The target is a bacterial tRNA uridine(34) hydroxylase N-terminal domain-containing protein.

Target sequence, possibly a single domain: MEKQYRVLLYYQYVPIEDPETFTAEHLAFCKELGLLGRILVSAEGLNGTVSGTIEQTDKYMQALKEDPRFASMPIKIDEADGHAFKKCTSVIGMN

Starting nanobody, numbered sequentially along the chain: QVQLQESGGGLVQAGGSLRLSCAASGSVFIIFLMGWYRQAPGKEREFVAGISRIGRTKYADSVKGRFTISRDNAKNTVYLQMNSLKPEDTAVYYCAVSTGFRSSVSRMRESDMNYWGQGTQVTVSS

Structure prediction before any mutation:
Amino acid sequence: MEKQYRVLLYYQYVPIEDPETFTAEHLAFCKELGLLGRILVSAEGLNGTVSGTIEQTDKYMQALKEDPRFASMPIKIDEADGHAFKKCTSVIGMN
Amino acid sequence: QVQLQESGGGLVQAGGSLRLSCAASGSVFIIFLMGWYRQAPGKEREFVAGISRIGRTKYADSVKGRFTISRDNAKNTVYLQMNSLKPEDTAVYYCAVSTGFRSSVSRMRESDMNYWGQGTQVTVSS
């Protein structure tokens, strides 16, 4: 069976100076890519679980790698077939 | 790799207008922040205006109400409409972008901008 999707899980404790702006821009980016999931952002870091196709998750991980705060952040990657990402999902930011 | 191409600079009389453009090309990742900085002779480079991918803007106090920044995400292009120009606006204007999540339009630090244009001269005569 050929898997076409991934679930990414990640957490990083790192200062985020303007978490409200970060959240709004990050949520817009994830929606632009077509990712689903939940991303919690605070001044102390971020904690996320997102799913998408191989291409979508590759682009997302590449964008995280461009930020020195997240370039070495461990990302847990689970592979899934086409139906696994139909779980309840949302892209959310910090309030 | 990102290359930035500025255009629209030149000589203009005080009270006049110019529109600067900057197009990003090359092997482009997602561009989160785009902005303009300027440097007059003998002075440090200073922030002029910035715009985020979702359209949030920030302006230096010295240009508020006179300059308008905008962007076209499909073209990876940022614009600076400069109205009511003063001799004090004379400077080399630099386009800069950030491709990382280190973006906060509220701060627009030079260290957060990882690609820079070569600059375009704006000269405002009295």

All structures and outcomes described here came from computational prediction, not from measurement.

## Variant 1: CDR3 positions 101, 107 and 114

F101W+R107H+N114H ranked far lower than the starting design, which remained the running best. The variant could not be placed reliably on the target. Originally, binder F101 had sat between two target helices, against F22, H26, F29, A63 and L64, while binder R107 formed a salt bridge with target E17. Binder N114 had no stable contact. Tryptophan may have been too bulky for that hydrophobic site, though the mutations were not separated.

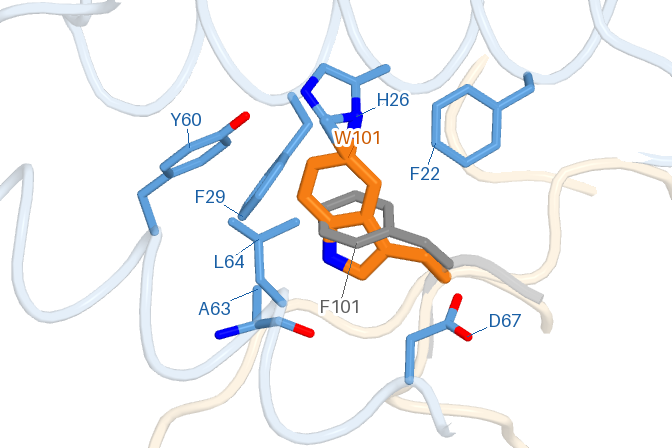
F101W, with the old side chain in gray, the new one in orange and target residues including F22, H26, F29 and L64 in blue. Throughout, dashed lines are the polar contacts of just the one model drawn; the text counts only contacts that most of the models share.

## Variant 2: positions 58 and 104

With K58N+S104I, predicted affinity increased sharply, and both mutations entered the running best. In CDR3, S104 had hydrogen-bonded to target D18, whereas isoleucine lay against target loop residues E17 and D18. Position 58 in CDR2 made no lasting contact in either form. Elsewhere, binder I30 and T99 gained contact with target E66 and binder R53 with target F29, while I30 left target F29 and F101 left A63 and L64. Burying more surface at 104 is a plausible, unisolated explanation.

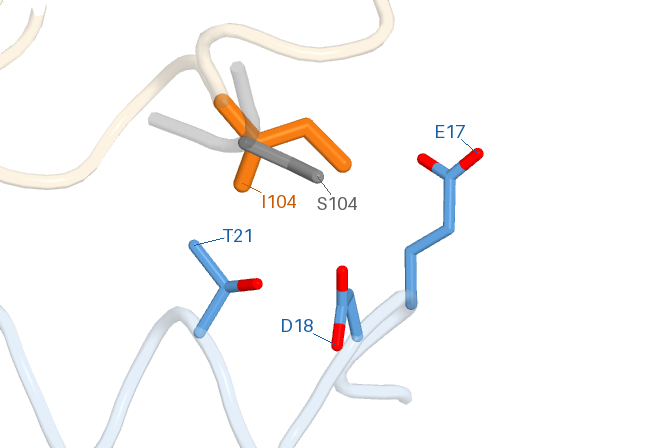
S104I beside target E17, D18 and T21.

## Variant 3: positions 53, 100 and 104

R53L+G100I+I104L sent computed binding far down, and the model settled on no dependable complex. Leucine could not replace the salt bridge from CDR2 residue R53 to target E32. Binder G100 had only grazed target A63 and E66, but a branched side chain there might have crowded the helix or strained CDR3. I104L also reshaped the side chain next to target E17 and D18.

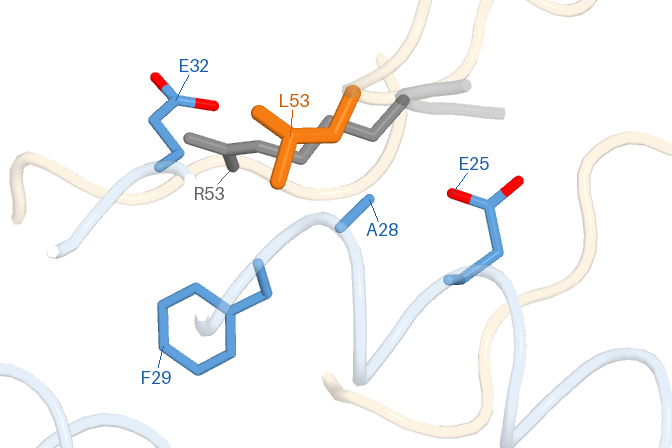
R53L near target E25, A28, F29 and E32.

## Variant 4: CDR3 positions 102 and 114

R102H+N114Y was predicted to bind much more weakly. Binder R102 had formed a salt bridge with target E66 and a hydrogen bond to its backbone. Histidine instead rested against target D67, P68 and R69, with a backbone hydrogen bond to D67. Binder position 114 lost its faint contact with E66. Giving up a positive charge beside this acidic patch may have outweighed the new contacts, including those F101 regained with target A63, L64 and D67.

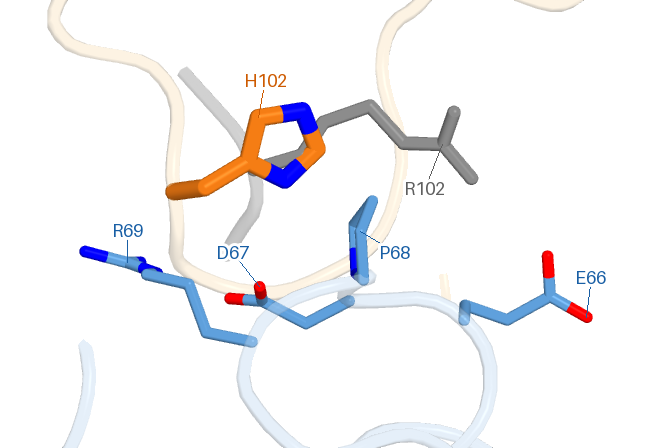
R102H alongside target E66, D67, P68 and R69.

## Variant 5: CDR2 position 54

I54F increased predicted affinity and was carried forward. Isoleucine had touched target A24 and E25, while phenylalanine covered E25, A28 and F29, farther along the same helix. The broad ring probably suited the nonpolar patch formed by a small alanine beside an aromatic residue. Other binder residues gained too: R56 formed a salt bridge with target E25, I104 reached F22, and S106 hydrogen-bonded to D18.

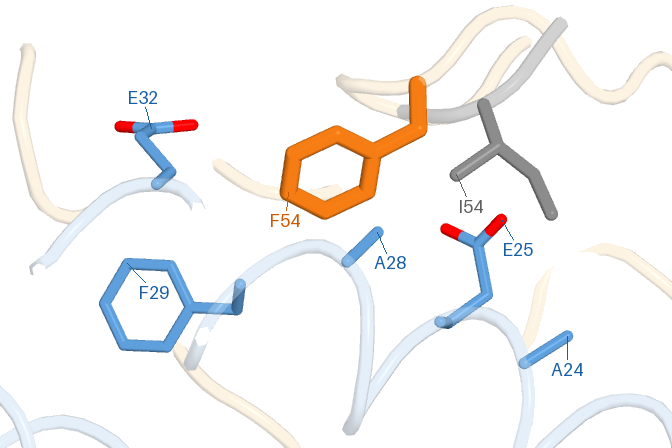
I54F against target A24, E25, A28, F29 and E32.

## Variant 6: positions 29, 54 and 56

Computed binding fell steeply with F29Y+F54Y+R56V. Both tyrosines added hydrogen bonds: binder Y29 in CDR1 to target Q62, and binder Y54 to target E32 and the backbone of target F29. Valine at 56, however, lost the salt bridge and all regular contact with target E25, and the recent I104 and S106 gains disappeared. The hydroxyls, which must shed water to bond, may have offered too little in exchange.

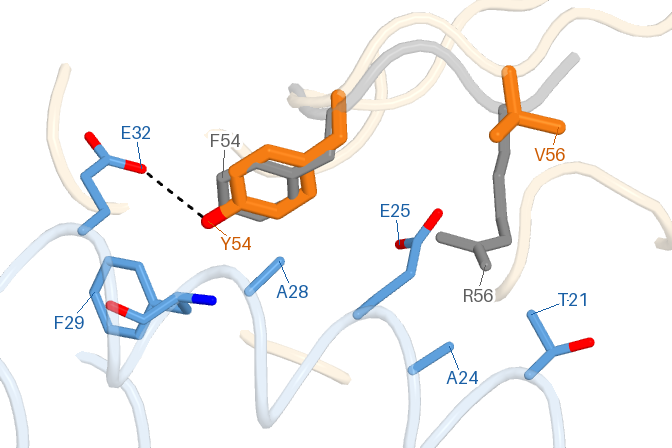
F54Y and R56V along the target helix bearing T21, E25, F29 and E32.

## Variant 7: positions 32, 52 and 109

F32L+S52N+R109S ranked far below the running best, leaving the binding arrangement uncertain. In CDR1, F32 had rested on target F29 and A63. Binder S52 had hydrogen-bonded to target E25, and binder R109 had paired with target E17. The longer asparagine may not have fitted serine's close contact with E25, but any of the mutations could have contributed.

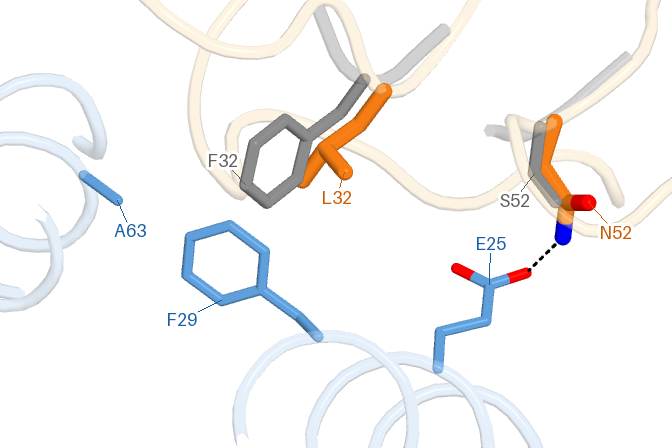
F32L and S52N near target E25, F29 and A63.

## Variant 8: positions 32 and 101

For F32Y+F101R, predicted affinity decreased greatly, and no trustworthy complex emerged. In the running best, binder F101 contacted target H26, F29, A63 and L64 and shared a main-chain hydrogen bond with A63. Binder F32 adjoined it on target F29 and A63. Adding a charge and a hydroxyl to this largely nonpolar cluster was probably costly.

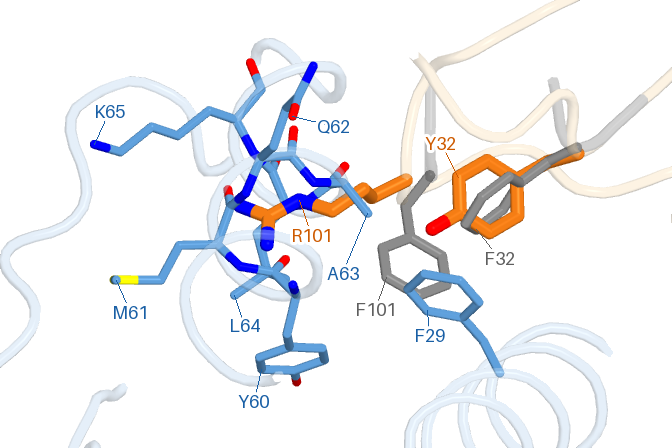
F101R and F32Y, laid onto the earlier design's pose, near target F29, Y60, A63 and L64.

## Variant 9: positions 54 and 101

F54L+F101I was predicted to bind far more weakly, with no well-defined position on the target. Both of the binder's original rings had touched target F29, with F54 also covering E25 and A28, and F101 reaching H26, A63 and L64. The replacements were still hydrophobic, which suggested that size or a flat aromatic face mattered at one or both sites.

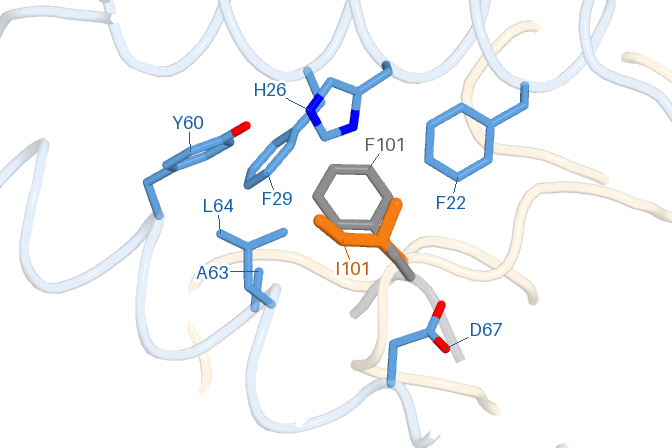
F101I among target F22, H26, F29, A63 and L64.

## Variant 10: positions 54 and 99

A large drop in computed binding followed F54L+T99Q, and the docking was again unresolved. Leucine removed the ring lying over target E25, A28 and F29. In CDR3, T99 had nestled against target E66 and hydrogen-bonded to it, a geometry the longer glutamine might not reproduce. This repeat of F54L was consistent with a preference for phenylalanine, without isolating it.

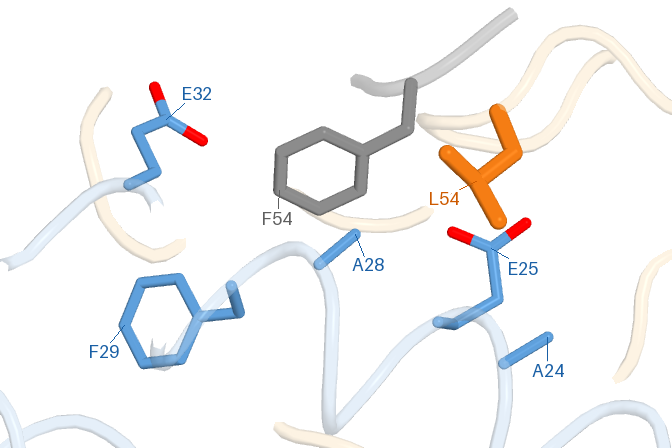
F54L beside target A24, E25, A28 and F29.

## Variant 11: positions 32 and 107

F32P+R107P ranked much lower and yielded no reliable structure of the complex. The mutations removed the binder ring next to target F29 and A63 and the arginine paired with target E17. Proline also restricts the backbone and lacks an amide hydrogen, so distortion of CDR1 or CDR3 may have mattered more than either side chain's loss.

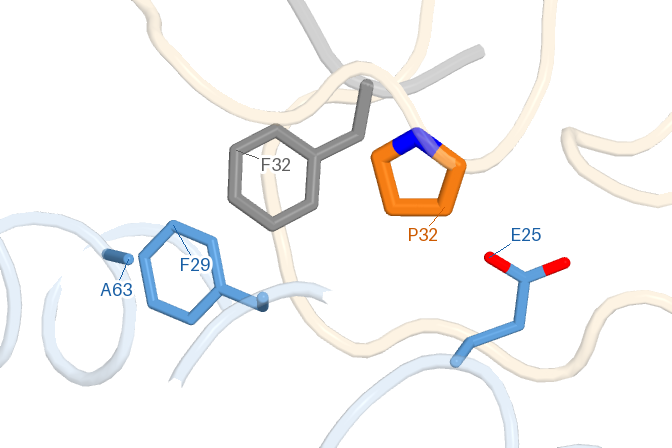
F32P near target E25, F29 and A63.

## Variant 12: CDR3 positions 101 and 107

Predicted affinity decreased sharply with F101K+R107V, whose placement was uncertain. Lysine put a flexible, charged side chain where the binder's ring had met target H26, F29, A63 and L64. Valine could not maintain the salt bridge to target E17. As with arginine at 101, burying a charge between the helices was a likely penalty.

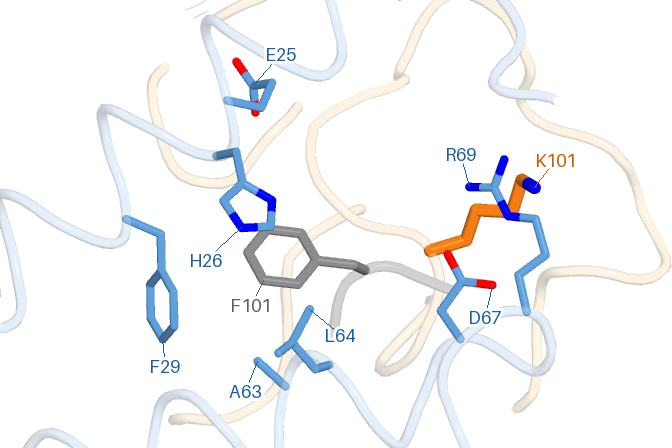
F101K, laid onto the earlier design's pose, near target H26, F29, A63, L64 and D67.

## Variant 13: CDR3 positions 109 and 114

R109N+N114Y ranked lower than the running best. Binder position 109 lost its salt bridge to target E17. Position 114, previously just brushing target E66, now hydrogen-bonded to its backbone and leaned on P68. Contacts shifted elsewhere too: binder I30 moved from target Q62 to F29, T99 lost its packing against E66, and I104 left T21, while R56 reached T21 and S103 reached E25. The tyrosine may have nudged the binder into a less favorable fit.

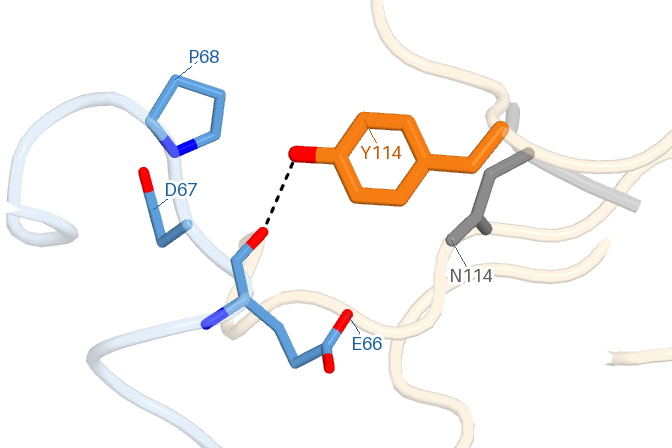
N114Y next to target E66, D67 and P68.

## Variant 14: CDR3 position 109

R109G left computed binding essentially unchanged and was not carried forward. Glycine gave up the salt bridge with target E17 and made no replacement contact. That ion pair apparently contributed little, perhaps because it was exposed to water and binder R107 also engaged E17. Its loss alone was therefore an unlikely explanation for variants 7 and 13.

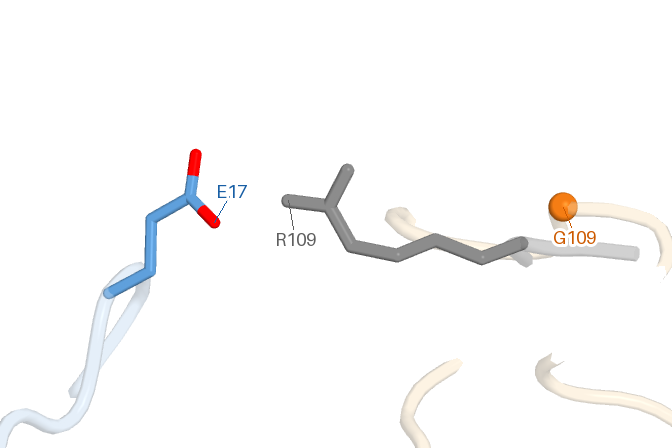
R109G near target E17.

## Variant 15: CDR3 positions 99 and 100

T99P+G100S was predicted to bind much more weakly. Proline lost the threonine's hydrogen bond to target E66 and only skimmed that residue, although serine at 100 now touched it. Binder F29 lost target K59, I30 shifted from Q62 to target F29, and I104 lost F22, while R56 gained T21. Stiffening the loop just before F101 may have disturbed the wider interface.

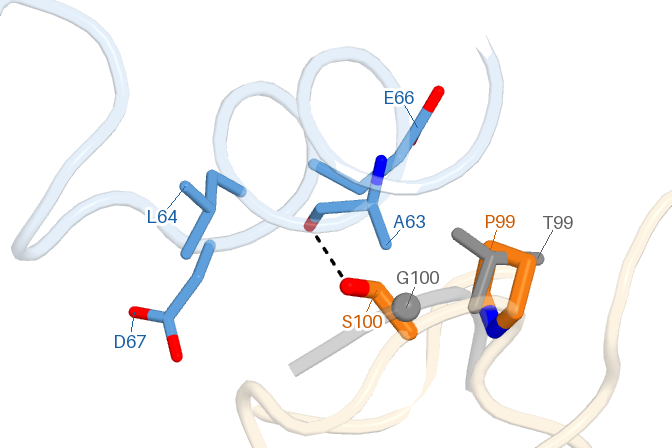
G100S and T99P beside target A63, L64, E66 and D67.

## Variant 16: positions 29 and 101

With F29Y+F101N, computed binding went down substantially. Binder Y29 again kept target K59 and added a hydrogen bond to Q62. N101 touched target F22 and hydrogen-bonded to its backbone and to R69, but abandoned H26, F29, A63 and L64. Binder F32 also lost target A63, I104 lost F22, and R56 traded its E25 salt bridge for a hydrogen bond to T21. Small polar contacts seemed a poor substitute for filling the hydrophobic site.

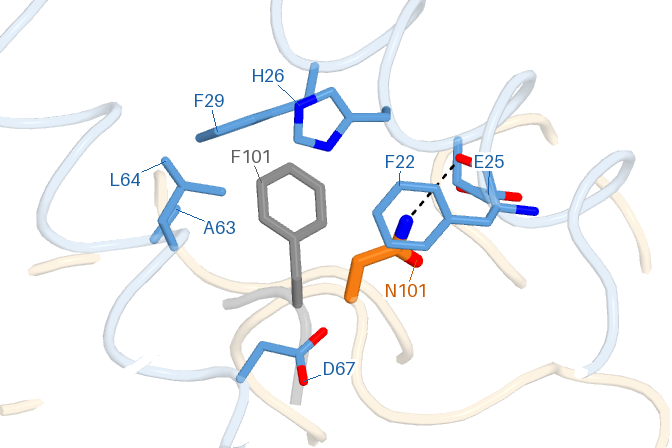
F101N among target F22, H26, F29, A63 and L64.

## Variant 17: CDR3 positions 103 and 105

S103G+V105I was predicted to bind more tightly and became the running best. Binder position 103 had no persistent contact before or after. Valine at 105 had grazed target T21, and isoleucine grazed E25 as well, while binder S106 gained contact with T21. These small changes did not clearly explain the result, though glycine may have let the loop settle more comfortably.

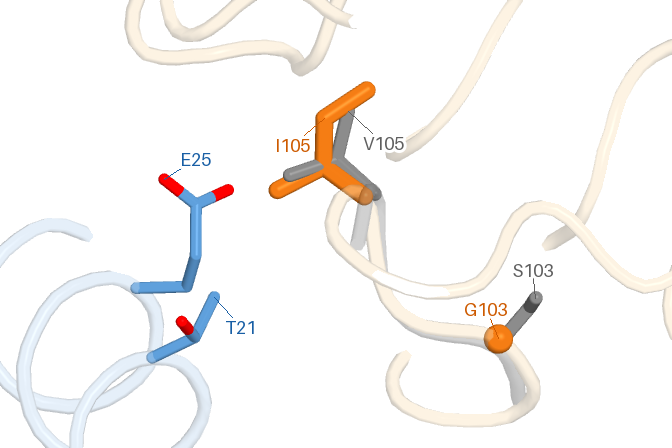
V105I and S103G near target T21 and E25.

## Variant 18: positions 53, 101 and 107

R53Y+F101M+R107G ranked far lower, and the model could not dock it convincingly. The mutations removed salt bridges from binder R53 to target E32 and from R107 to E17. They also replaced the ring of F101, by then touching target Y60 as well as H26, F29, A63 and L64. Flexible methionine may have filled that site less well, but the lost charges confounded the comparison.

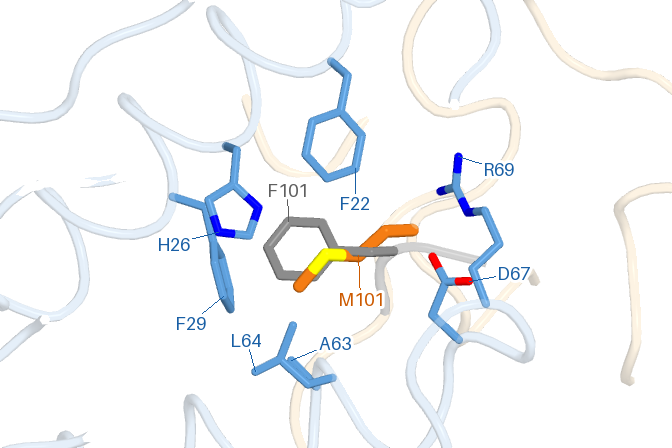
F101M surrounded by target F22, H26, F29, A63 and L64.

## Variant 19: positions 32, 107 and 114

F32V+R107N+N114S increased predicted affinity, and all three mutations were kept. Binder V32 retained target F29 but not A63, N107 replaced the salt bridge to target E17 with a hydrogen bond, and S114 no longer brushed E66. Binder R102 also lost its bond to the E66 backbone, and S106 its contact with T21. These mostly reduced contacts did not account for the gain. They did indicate that neither a ring at 32 nor a charge at 107 was indispensable.

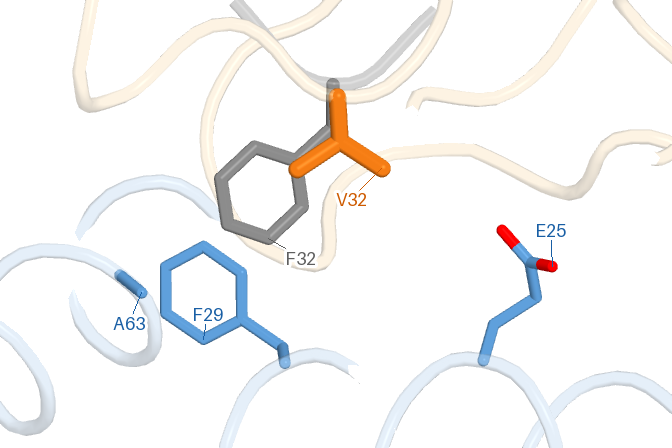
F32V beside target E25, F29 and A63.

## What the predictions favor

Variant 19 was the best design overall and ranked far higher than the start, carrying F32V+I54F+K58N+S103G+S104I+V105I+R107N+N114S.

Final sequence: QVQLQESGGGLVQAGGSLRLSCAASGSVFIIVLMGWYRQAPGKEREFVAGISRFGRTNYADSVKGRFTISRDNAKNTVYLQMNSLKPEDTAVYYCAVSTGFRGIISNMRESDMSYWGQGTQVTVSS

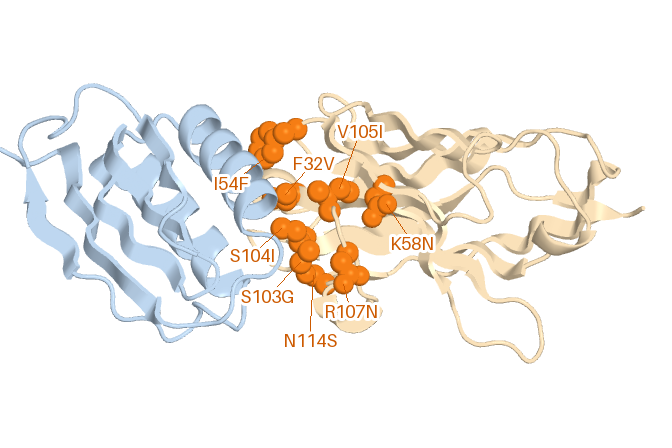
The final complex, with the target in pale blue, the binder in pale orange and side chains that differ from the start as orange spheres.

The predictions favored a hydrophobic center built around target F29. Binder F101 filled the site lined by target H26, F29, Y60, A63 and L64. Every variant replacing it ranked far lower, although each carried other mutations. Phenylalanine at binder 54, over target E25, A28, F29 and E32, was the only improvement traced to a single mutation. Valine sufficed at binder 32, while binder F29 and I30 covered the second helix from K59 to E66. Isoleucine at binder 104, which arrived with K58N in the largest gain, ended against target E17, T21 and F22.

Around that center, the predictions favored partners for the target's acidic residues: binder R53 for E32, R56 and S52 for E25, T99 for E66, S106 for D18, and N107 for E17. Binder R102 finished against target P68. Charge mattered little near E17, where R109 could be removed without a predicted cost and a neutral hydrogen-bond donor served at 107.

The changes to avoid, judging from combined mutations, were replacing either F54 or F101, especially with charged or polar side chains at 101, and removing the arginines at 53, 56 or 102. The same caution applied to proline at 32, 99 or 107, side chains at G100, and tyrosine at 29 or 114, whose added hydrogen bonds never accompanied a higher predicted affinity.